Mutating a minibinder against an Atopobiaceae polyketide cyclase family protein

The target is a polyketide cyclase/dehydrase/lipid transport protein from Atopobiaceae, or possibly one domain of it. Its binding site spans helices, strands and loops, mixing nonpolar side chains with polar and charged ones.

Target sequence: MRVQRAVAASPERVFALIERSVAADMEQAGRKPGPAGIRRGTAYTKSMRTKLGASRSVKVRVEAFDAPHLYEASFTSADGVNRVRYEVESAGGGALVSYEESFEAPTRLGSLNGRIMQRLYAHRAKRRMNALLDVMEAQLAAE

Starting minibinder, 65 residues: DEEEEEEEIRRLGGGDPKAMELMRLMIKGNYKAAVALAKASKGSEAVSRMILKIMFYSPYYFLSD

Predicted complex (target, then binder):
């Protein structure tokens, strides 16, 4: 699932915000970047709750970090692997931000209800992903 | 379960009412209200910190049962 947004901020400003977001997530998990900072291979574990209150141990790994253009991370738990990817390109005096999410479960659901729920999920995910870019754009405008 | 969700929101928001509300709106899927709150809260350090957390909190939380 992929969304894009042209923003009135340089690729460097956009990527700095992404980098600060990663640092905030690490800090929330009780971790700090090492002396070399965030880079490919940076990893930490955090505990996350589902909406039903279940706790999950999630391993976060930075899969790509090529400032100011590319950030990719994986989130691995017993439920599967989520991936997020930010691509930032120069565009017109600002930047074109591409945001991508995916999820792969260890066990595939093949039922008709599972397929219907996946289509509804994809629509809801795109709405949320666009909202994340809207919130990011609002933050950039305020800085 | 609602108490546990509220505790997590409080932990993430550091007790700031607007930051906590932003996360609640994102969890509920009321994205129009979430974006409006973010725009209306320019200069709030707590809301800005929550935005950073939301951007990378993980889609896993929003997908889980």
């Amino acid at each position: 699932m992929r969304v894009q947004r042209a923003v009135a901020a340089s690729p460097e400003r956009v990527f700095a915000l992404i980098e600060r977001s990663v640092a905030a997530d690490m800090e929330q998990a009780g971790r700090k970047p090492g002396p070399a900072g965030i880079r490919r291979g940076t990893a930490y574990t955090k505990s996350m709750r589902t909406k039903l209150g279940a706790s999950r141990s999630v391993k976060v790994r930075v899969e790509a970090f090529d400032a100011p253009h590319l950030y990719e991370a994986s989130f691995t738990s017993a439920d599967g692997v989520n991936r997020v990817r930010y691509e930032v390109e120069s565009a017109g005096g600002g930047a074109l931000v591409s945001y991508e999410e995916s999820f792969e479960a260890p066990t595939r659901l093949g039922s008709l209800n599972g397929r219907i729920m996946q289509r509804l999920y994809a629509h809801r995910a795109k709405r949320r992903m666009n909202a994340l870019l809207d919130v990011m754009e609002a933050q950039l405008a305020a800085e | 379960d609602e108490e546990e969700e509220e505790e997590e929101i409080r932990r993430l928001g550091g007790g700031d009412p607007k930051a906590m509300e932003l996360m609640r709106l994102m969890i509920k899927g009321n994205y129009k209200a979430a974006v409006a709150l973010a725009k209306a809260s320019k200069g709030s350090e707590a809301v800005s910190r929550m935005i950073l957390k939301i951007m990378f909190y993980s889609p896993y939380y929003f997908l889980s049962d």

All structures and binding outcomes here are computed, and none is measured. In each step a script mutates the baseline, meaning the best design so far. Residues belong to the binder unless marked as the target's.

Step 1. Is K53->A good or bad for predicted binding?

Prediction: Bad, so the baseline stays. K53, on helix 4, hydrogen-bonds to target Q28, which alanine's methyl group cannot do. R11 and L12 also lose touch with that glutamine, suggesting that the lysine helps hold this patch together.

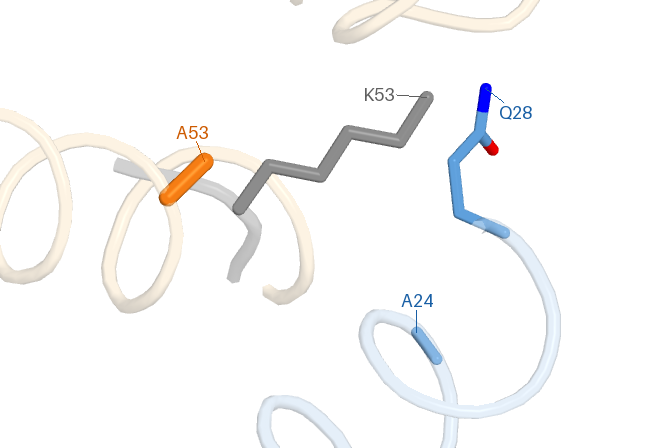
K53->A near target A24 and Q28, with the old side chain gray, the new one orange and target residues blue. In every panel, a dashed line is a polar contact in that particular model; the discussion ignores those that don't recur across predictions.

Step 2. Might G29->Y make this a weaker binder in the model?

Prediction: Yes, weaker, and it is dropped. Loop residue G29 only grazes target R127, whereas tyrosine rests against target R124. The added contact may not make up for losing glycine's backbone freedom, or the contact between R11 and target Q28.

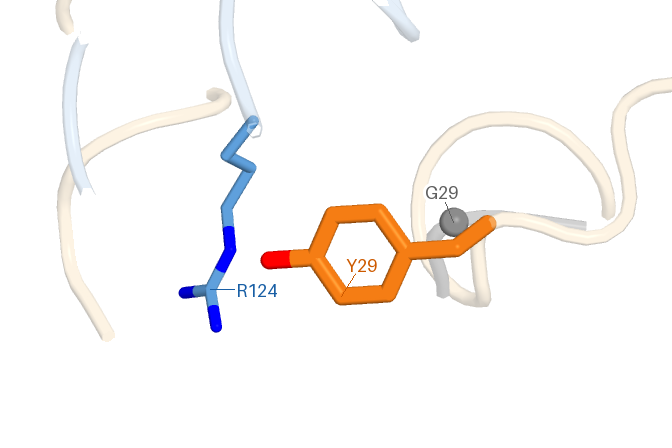
G29->Y beside target R124.

Step 3. Which way do E8->P, K42->P, F62->W and L63->H shift predicted affinity?

Prediction: Downward, so none is kept. In the tail, W62 preserves contact with target R128 and H63 adds target F103. However, P42 draws back from target A142, and helix 1 loses its salt bridge to target R49 and its contacts with target Q28. Proline at 8 may disturb that helix, but its effect is not isolated.

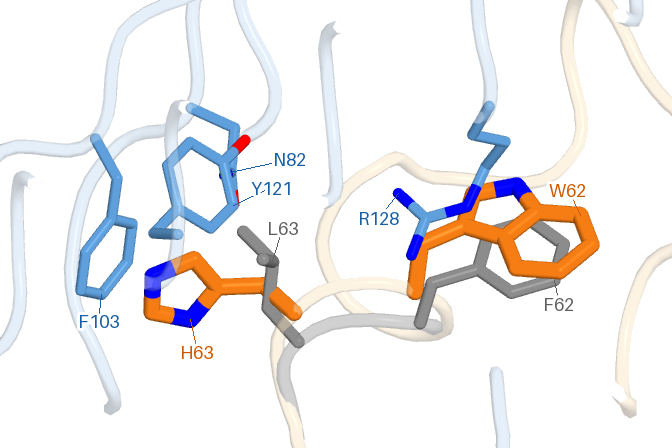
L63->H and F62->W with target N82, F103, Y121 and R128.

Step 4. Is the F62->Y variant predicted to be the better binder?

Prediction: No, comparable, and F62 stays. Phenylalanine lies against target R128, while tyrosine, with its extra hydroxyl, finds no lasting partner. That contact seems dispensable in this baseline.

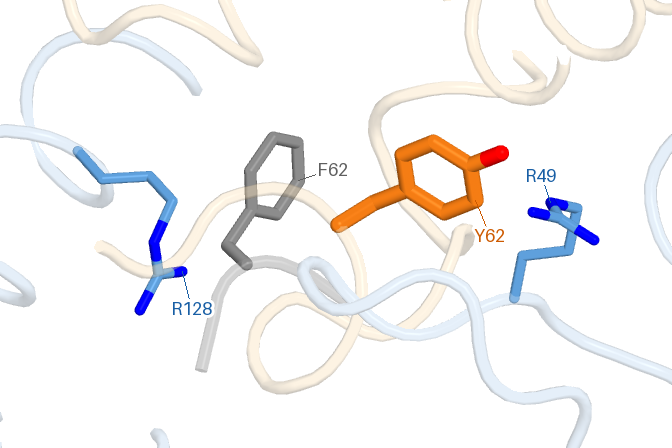
F62->Y near target R49 and R128.

Step 5. Good or bad for modelled binding: K42->I?

Prediction: Neither, so the baseline holds. Both side chains touch target A142 from a loop, suggesting that this contact does not need lysine's charge.

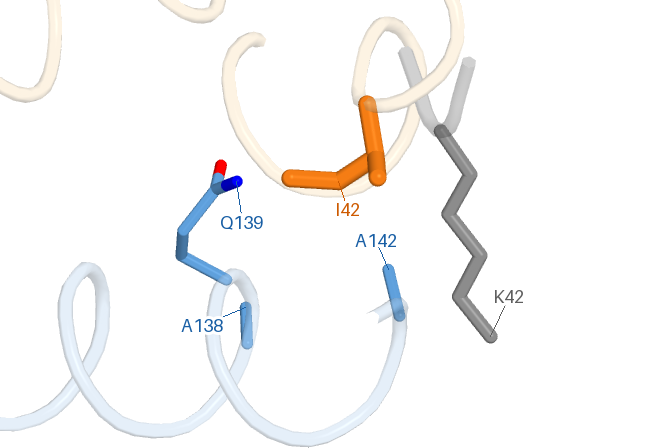
K42->I beside target A138, Q139 and A142.

Step 6. Would Y31->D be expected to weaken binding?

Prediction: Yes, greatly, and it is rejected. Y31, on helix 3, lies across target R127, R128 and A131. The aspartate variant cannot be placed reliably on the target. A small negative group is apparently no substitute for a broad ring, even beside arginines.

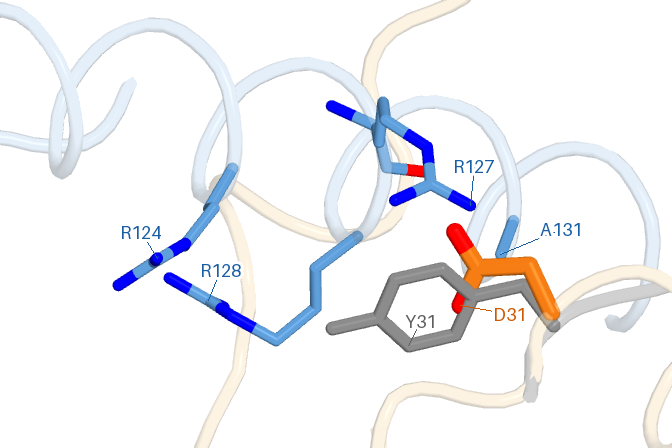
Y31->D overlaid on the earlier pose, with target R124, R127, R128 and A131.

Step 7. In which direction does F56->M move predicted affinity?

Prediction: Upward, and M56 joins the baseline. On helix 4, phenylalanine contacts target S21, V22 and D25, plus target strand residues Y71, F75 and V84. Methionine keeps the former group and gains a backbone hydrogen bond with target K46, while Y60 takes up target F75. A flexible nonpolar chain may fit this pocket more easily than a rigid ring.

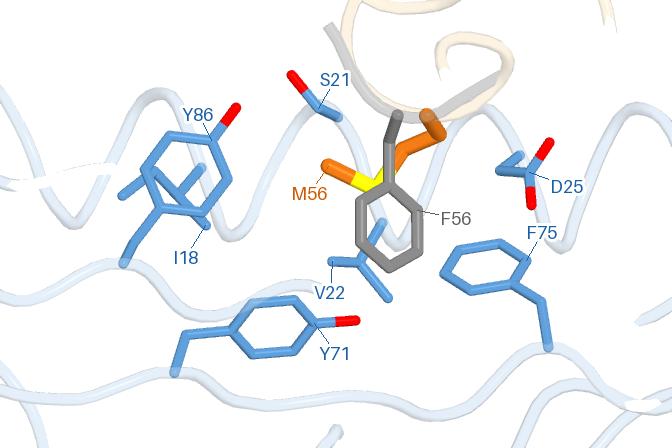
F56->M among target S21, V22, D25, Y71 and F75.

Step 8. Is the E5->I variant predicted to bind better?

Prediction: No, about the same, so it is not adopted. Glutamate on helix 1 just brushes target K51, and isoleucine settles against it. S58 loses its hydrogen bond to target R128, which may offset the gain.

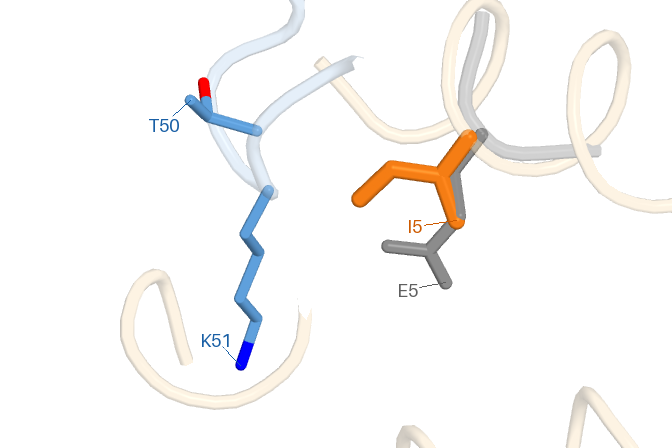
E5->I next to target T50 and K51.

Step 9. Are V35->F, K53->Y and L63->M good or bad for predicted binding?

Prediction: Very bad, and all are dropped. F35 on helix 3 adds target V135, and position 63 trades target M117 for target F103. Y53 lacks the hydrogen bond to target Q28, and M55 leaves target L17 and I18. Losing K53 echoes step 1, though any of these mutations could contribute.

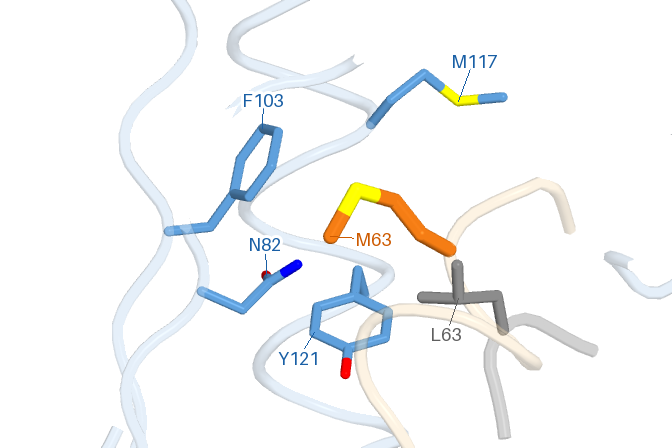
L63->M with target N82, F103, M117 and Y121.

Step 10. Might L52->Q, Y57->E, Y60->Q and S64->K weaken modelled binding?

Prediction: Not weaker, just equivalent, and the baseline stays. On helix 4, Q52 gives up target L17 and R20, while E57 exchanges target M48 for a salt bridge to target K46, close to the like-charged target D25. In the tail, Q60 still touches target M48, and K64 loses a backbone hydrogen bond with target R124. Gains and losses plausibly cancel.

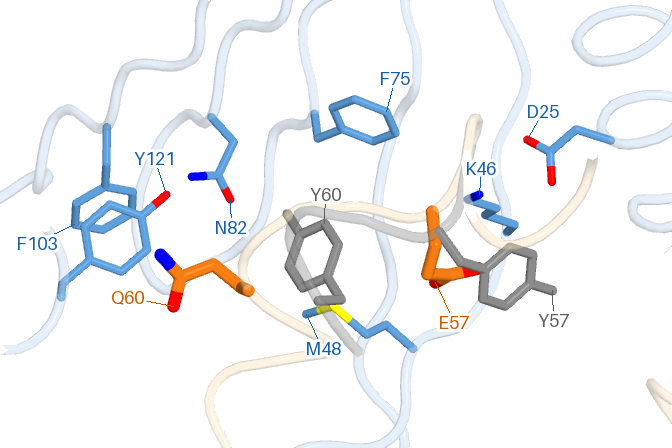
Y60->Q and Y57->E among target D25, K46, M48, N82 and F103.

Step 11. Which way do Y31->P, K42->D, M56->Y and L63->F shift expected affinity?

Prediction: Sharply downward, so none is kept. The original residues touch target R128, A142, V22 and M117 respectively, among others, but the variant has no dependable bound arrangement. Proline in helix 3 and a bulky ring at 56 are both suspects, and the contacts cannot decide between them.

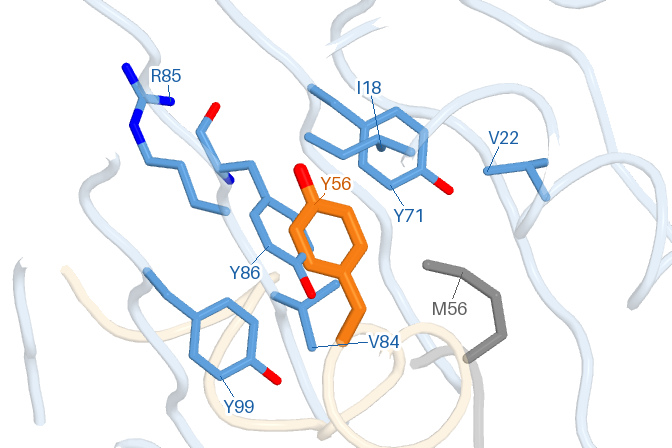
M56->Y overlaid on the earlier pose, with target I18, V22, Y71 and Y86.

Step 12. Is the variant with R11->I, L12->Q and L63->P predicted to be the better binder?

Prediction: No, worse, and it is set aside. On helix 1, I11 loses target Q28. Q12 and Y57 now hydrogen-bond to that glutamine, while K53 no longer does. P63 leaves target M117. The cost could come from the rearranged bonds or a stiffer tail.

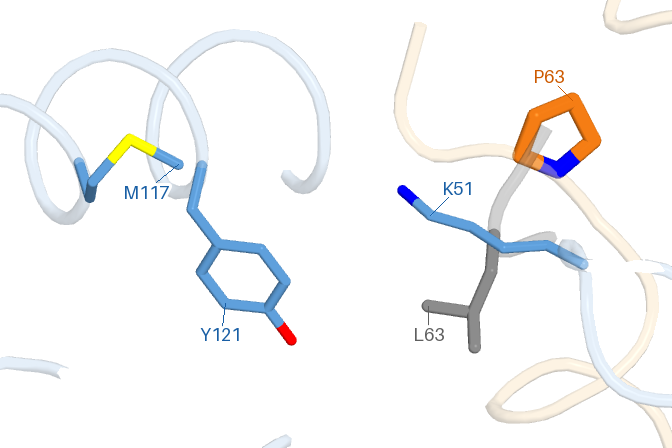
L63->P near target K51, M117 and Y121.

Step 13. Good or bad for computed binding: I27->V, M56->F and Y61->R?

Prediction: Bad, so the baseline holds. V27 on helix 2 still engages target K51. F56 returns a ring to the pocket and loses the backbone hydrogen bond with target K46, undoing step 7. R61 replaces a loosely engaged tyrosine with a positive charge near target R49, so repulsion may add to the cost.

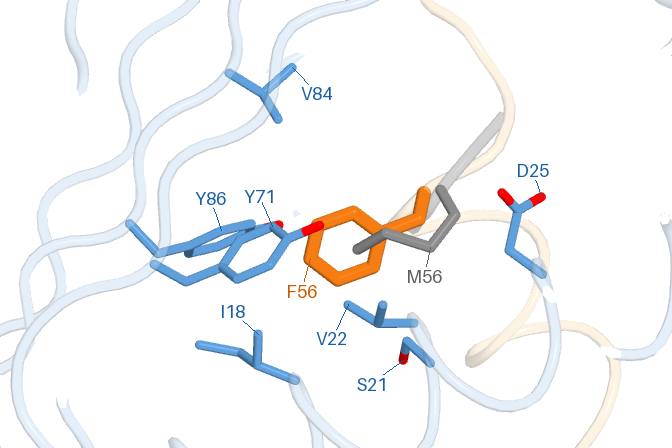
M56->F among target I18, S21, V22, Y71 and Y86.

Step 14. Would M26->F, M55->E, S58->N and F62->Y be expected to make a weaker binder?

Prediction: Yes, much weaker, with no trustworthy placement, and all are rejected. M26 and F62 only skim the target, but M55 nestles among target L17, I18, S21 and M136, and S58 hydrogen-bonds to target E101 and R128. Burying glutamate's charge in a largely oily patch is a plausible cause, though untested alone.

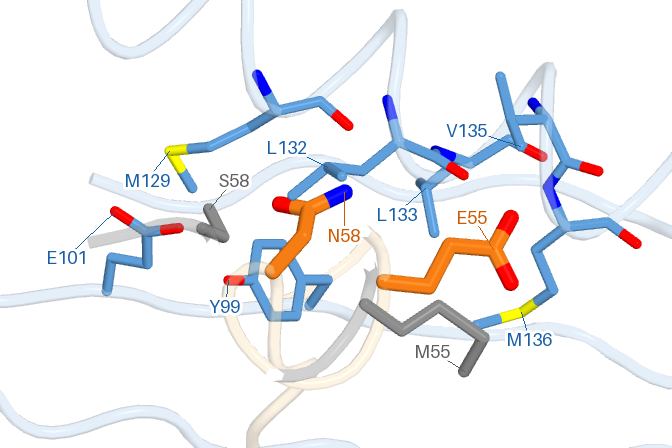
M55->E and S58->N overlaid on the earlier pose, with target E101, L132 and M136.

Step 15. In which direction do E5->I, K28->H, M55->I and S64->Y move predicted affinity?

Prediction: Upward, and all enter the baseline. I5 meets target K51, as it does without benefit in step 8. Position 28 on helix 2 has no steady partner before or after, and Y64 loses the backbone hydrogen bond with target R124. I55 trades target I18 for target L132. Its branched nonpolar chain may suit this patch, but the credit belongs to the set.

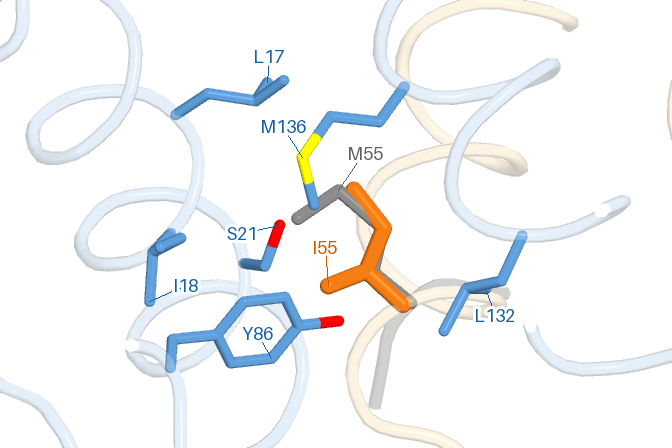
M55->I among target L17, I18, S21, L132 and M136.

Step 16. Is the variant with D1->S, G13->A and Y61->L predicted to bind better?

Prediction: Yes, far better, and it becomes the baseline. Y61 has no stable contact, whereas leucine lies against target R128, perhaps along its hydrocarbon stem. H28 gains a backbone hydrogen bond with target R124, and M26 and A38 meet target A131 and V135. Neither S1 nor A13 holds the target, though alanine may steady helix 1. Their separate contributions are unknown.

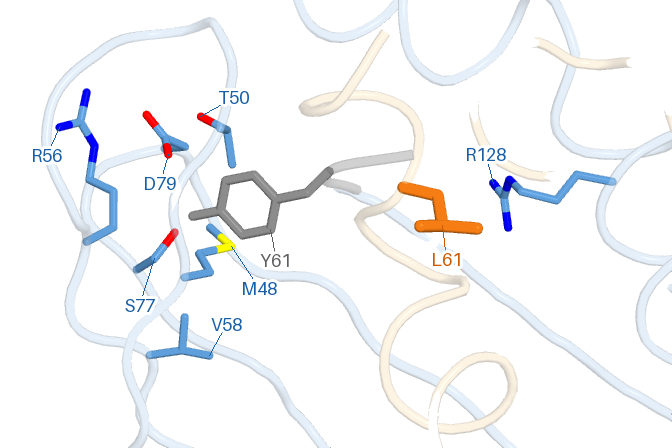
Y61->L with target M48, T50, D79 and R128.

Step 17. Is Y31->A good or bad for predicted binding?

Prediction: Bad, so Y31 stays. Alanine keeps target A131 but cannot reach target R124, R127 or R128. Together with step 6, this suggests that the ring's broad contact with the arginines matters.

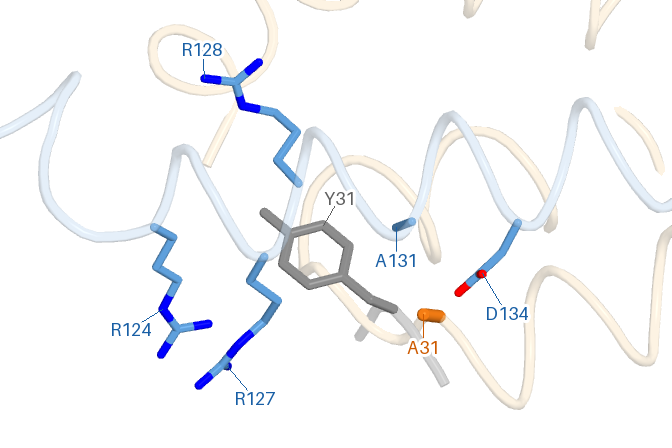
Y31->A beside target R124, R127, R128 and A131.

The best design comes from step 16 and is predicted to bind far better than the start. It carries D1->S, E5->I, G13->A, K28->H, M55->I, F56->M, Y61->L and S64->Y.

Final sequence: SEEEIEEEIRRLAGGDPKAMELMRLMIHGNYKAAVALAKASKGSEAVSRMILKIIMYSPYLFLYD

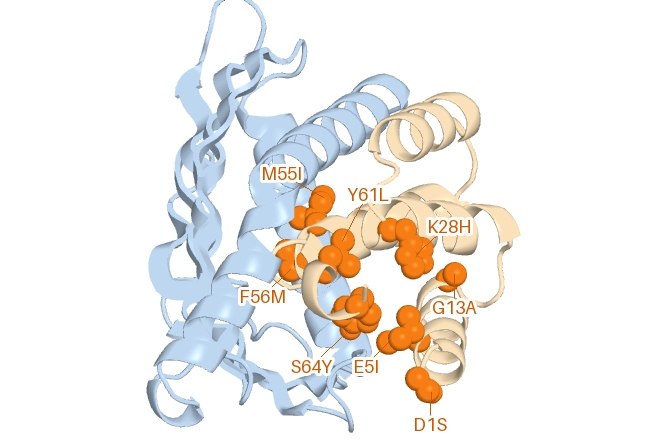
The final complex, with the target pale blue, the binder pale orange and side chains that differ from the start as orange spheres.

Against this target, the predictions favor nonpolar side chains on helix 4: isoleucine at 55 against target L17 and M136, and flexible methionine over phenylalanine at 56 beside target V22. Nearby, a small polar S58 hydrogen-bonds to target E101 and R128. They also favor tyrosine at 31 across the target's arginines, lysine at 53 and glycine at 29. In the tail, P59 and Y60 cover the target's strands, and leucine at 61 meets target R128, although the evidence for L61, as for I55, comes from combined mutations.

The predictions argue against shrinking Y31 or replacing K53 and, less directly, against charge at 55, positive charge near target R49 and proline within helices. An added contact alone does not guarantee better predicted binding.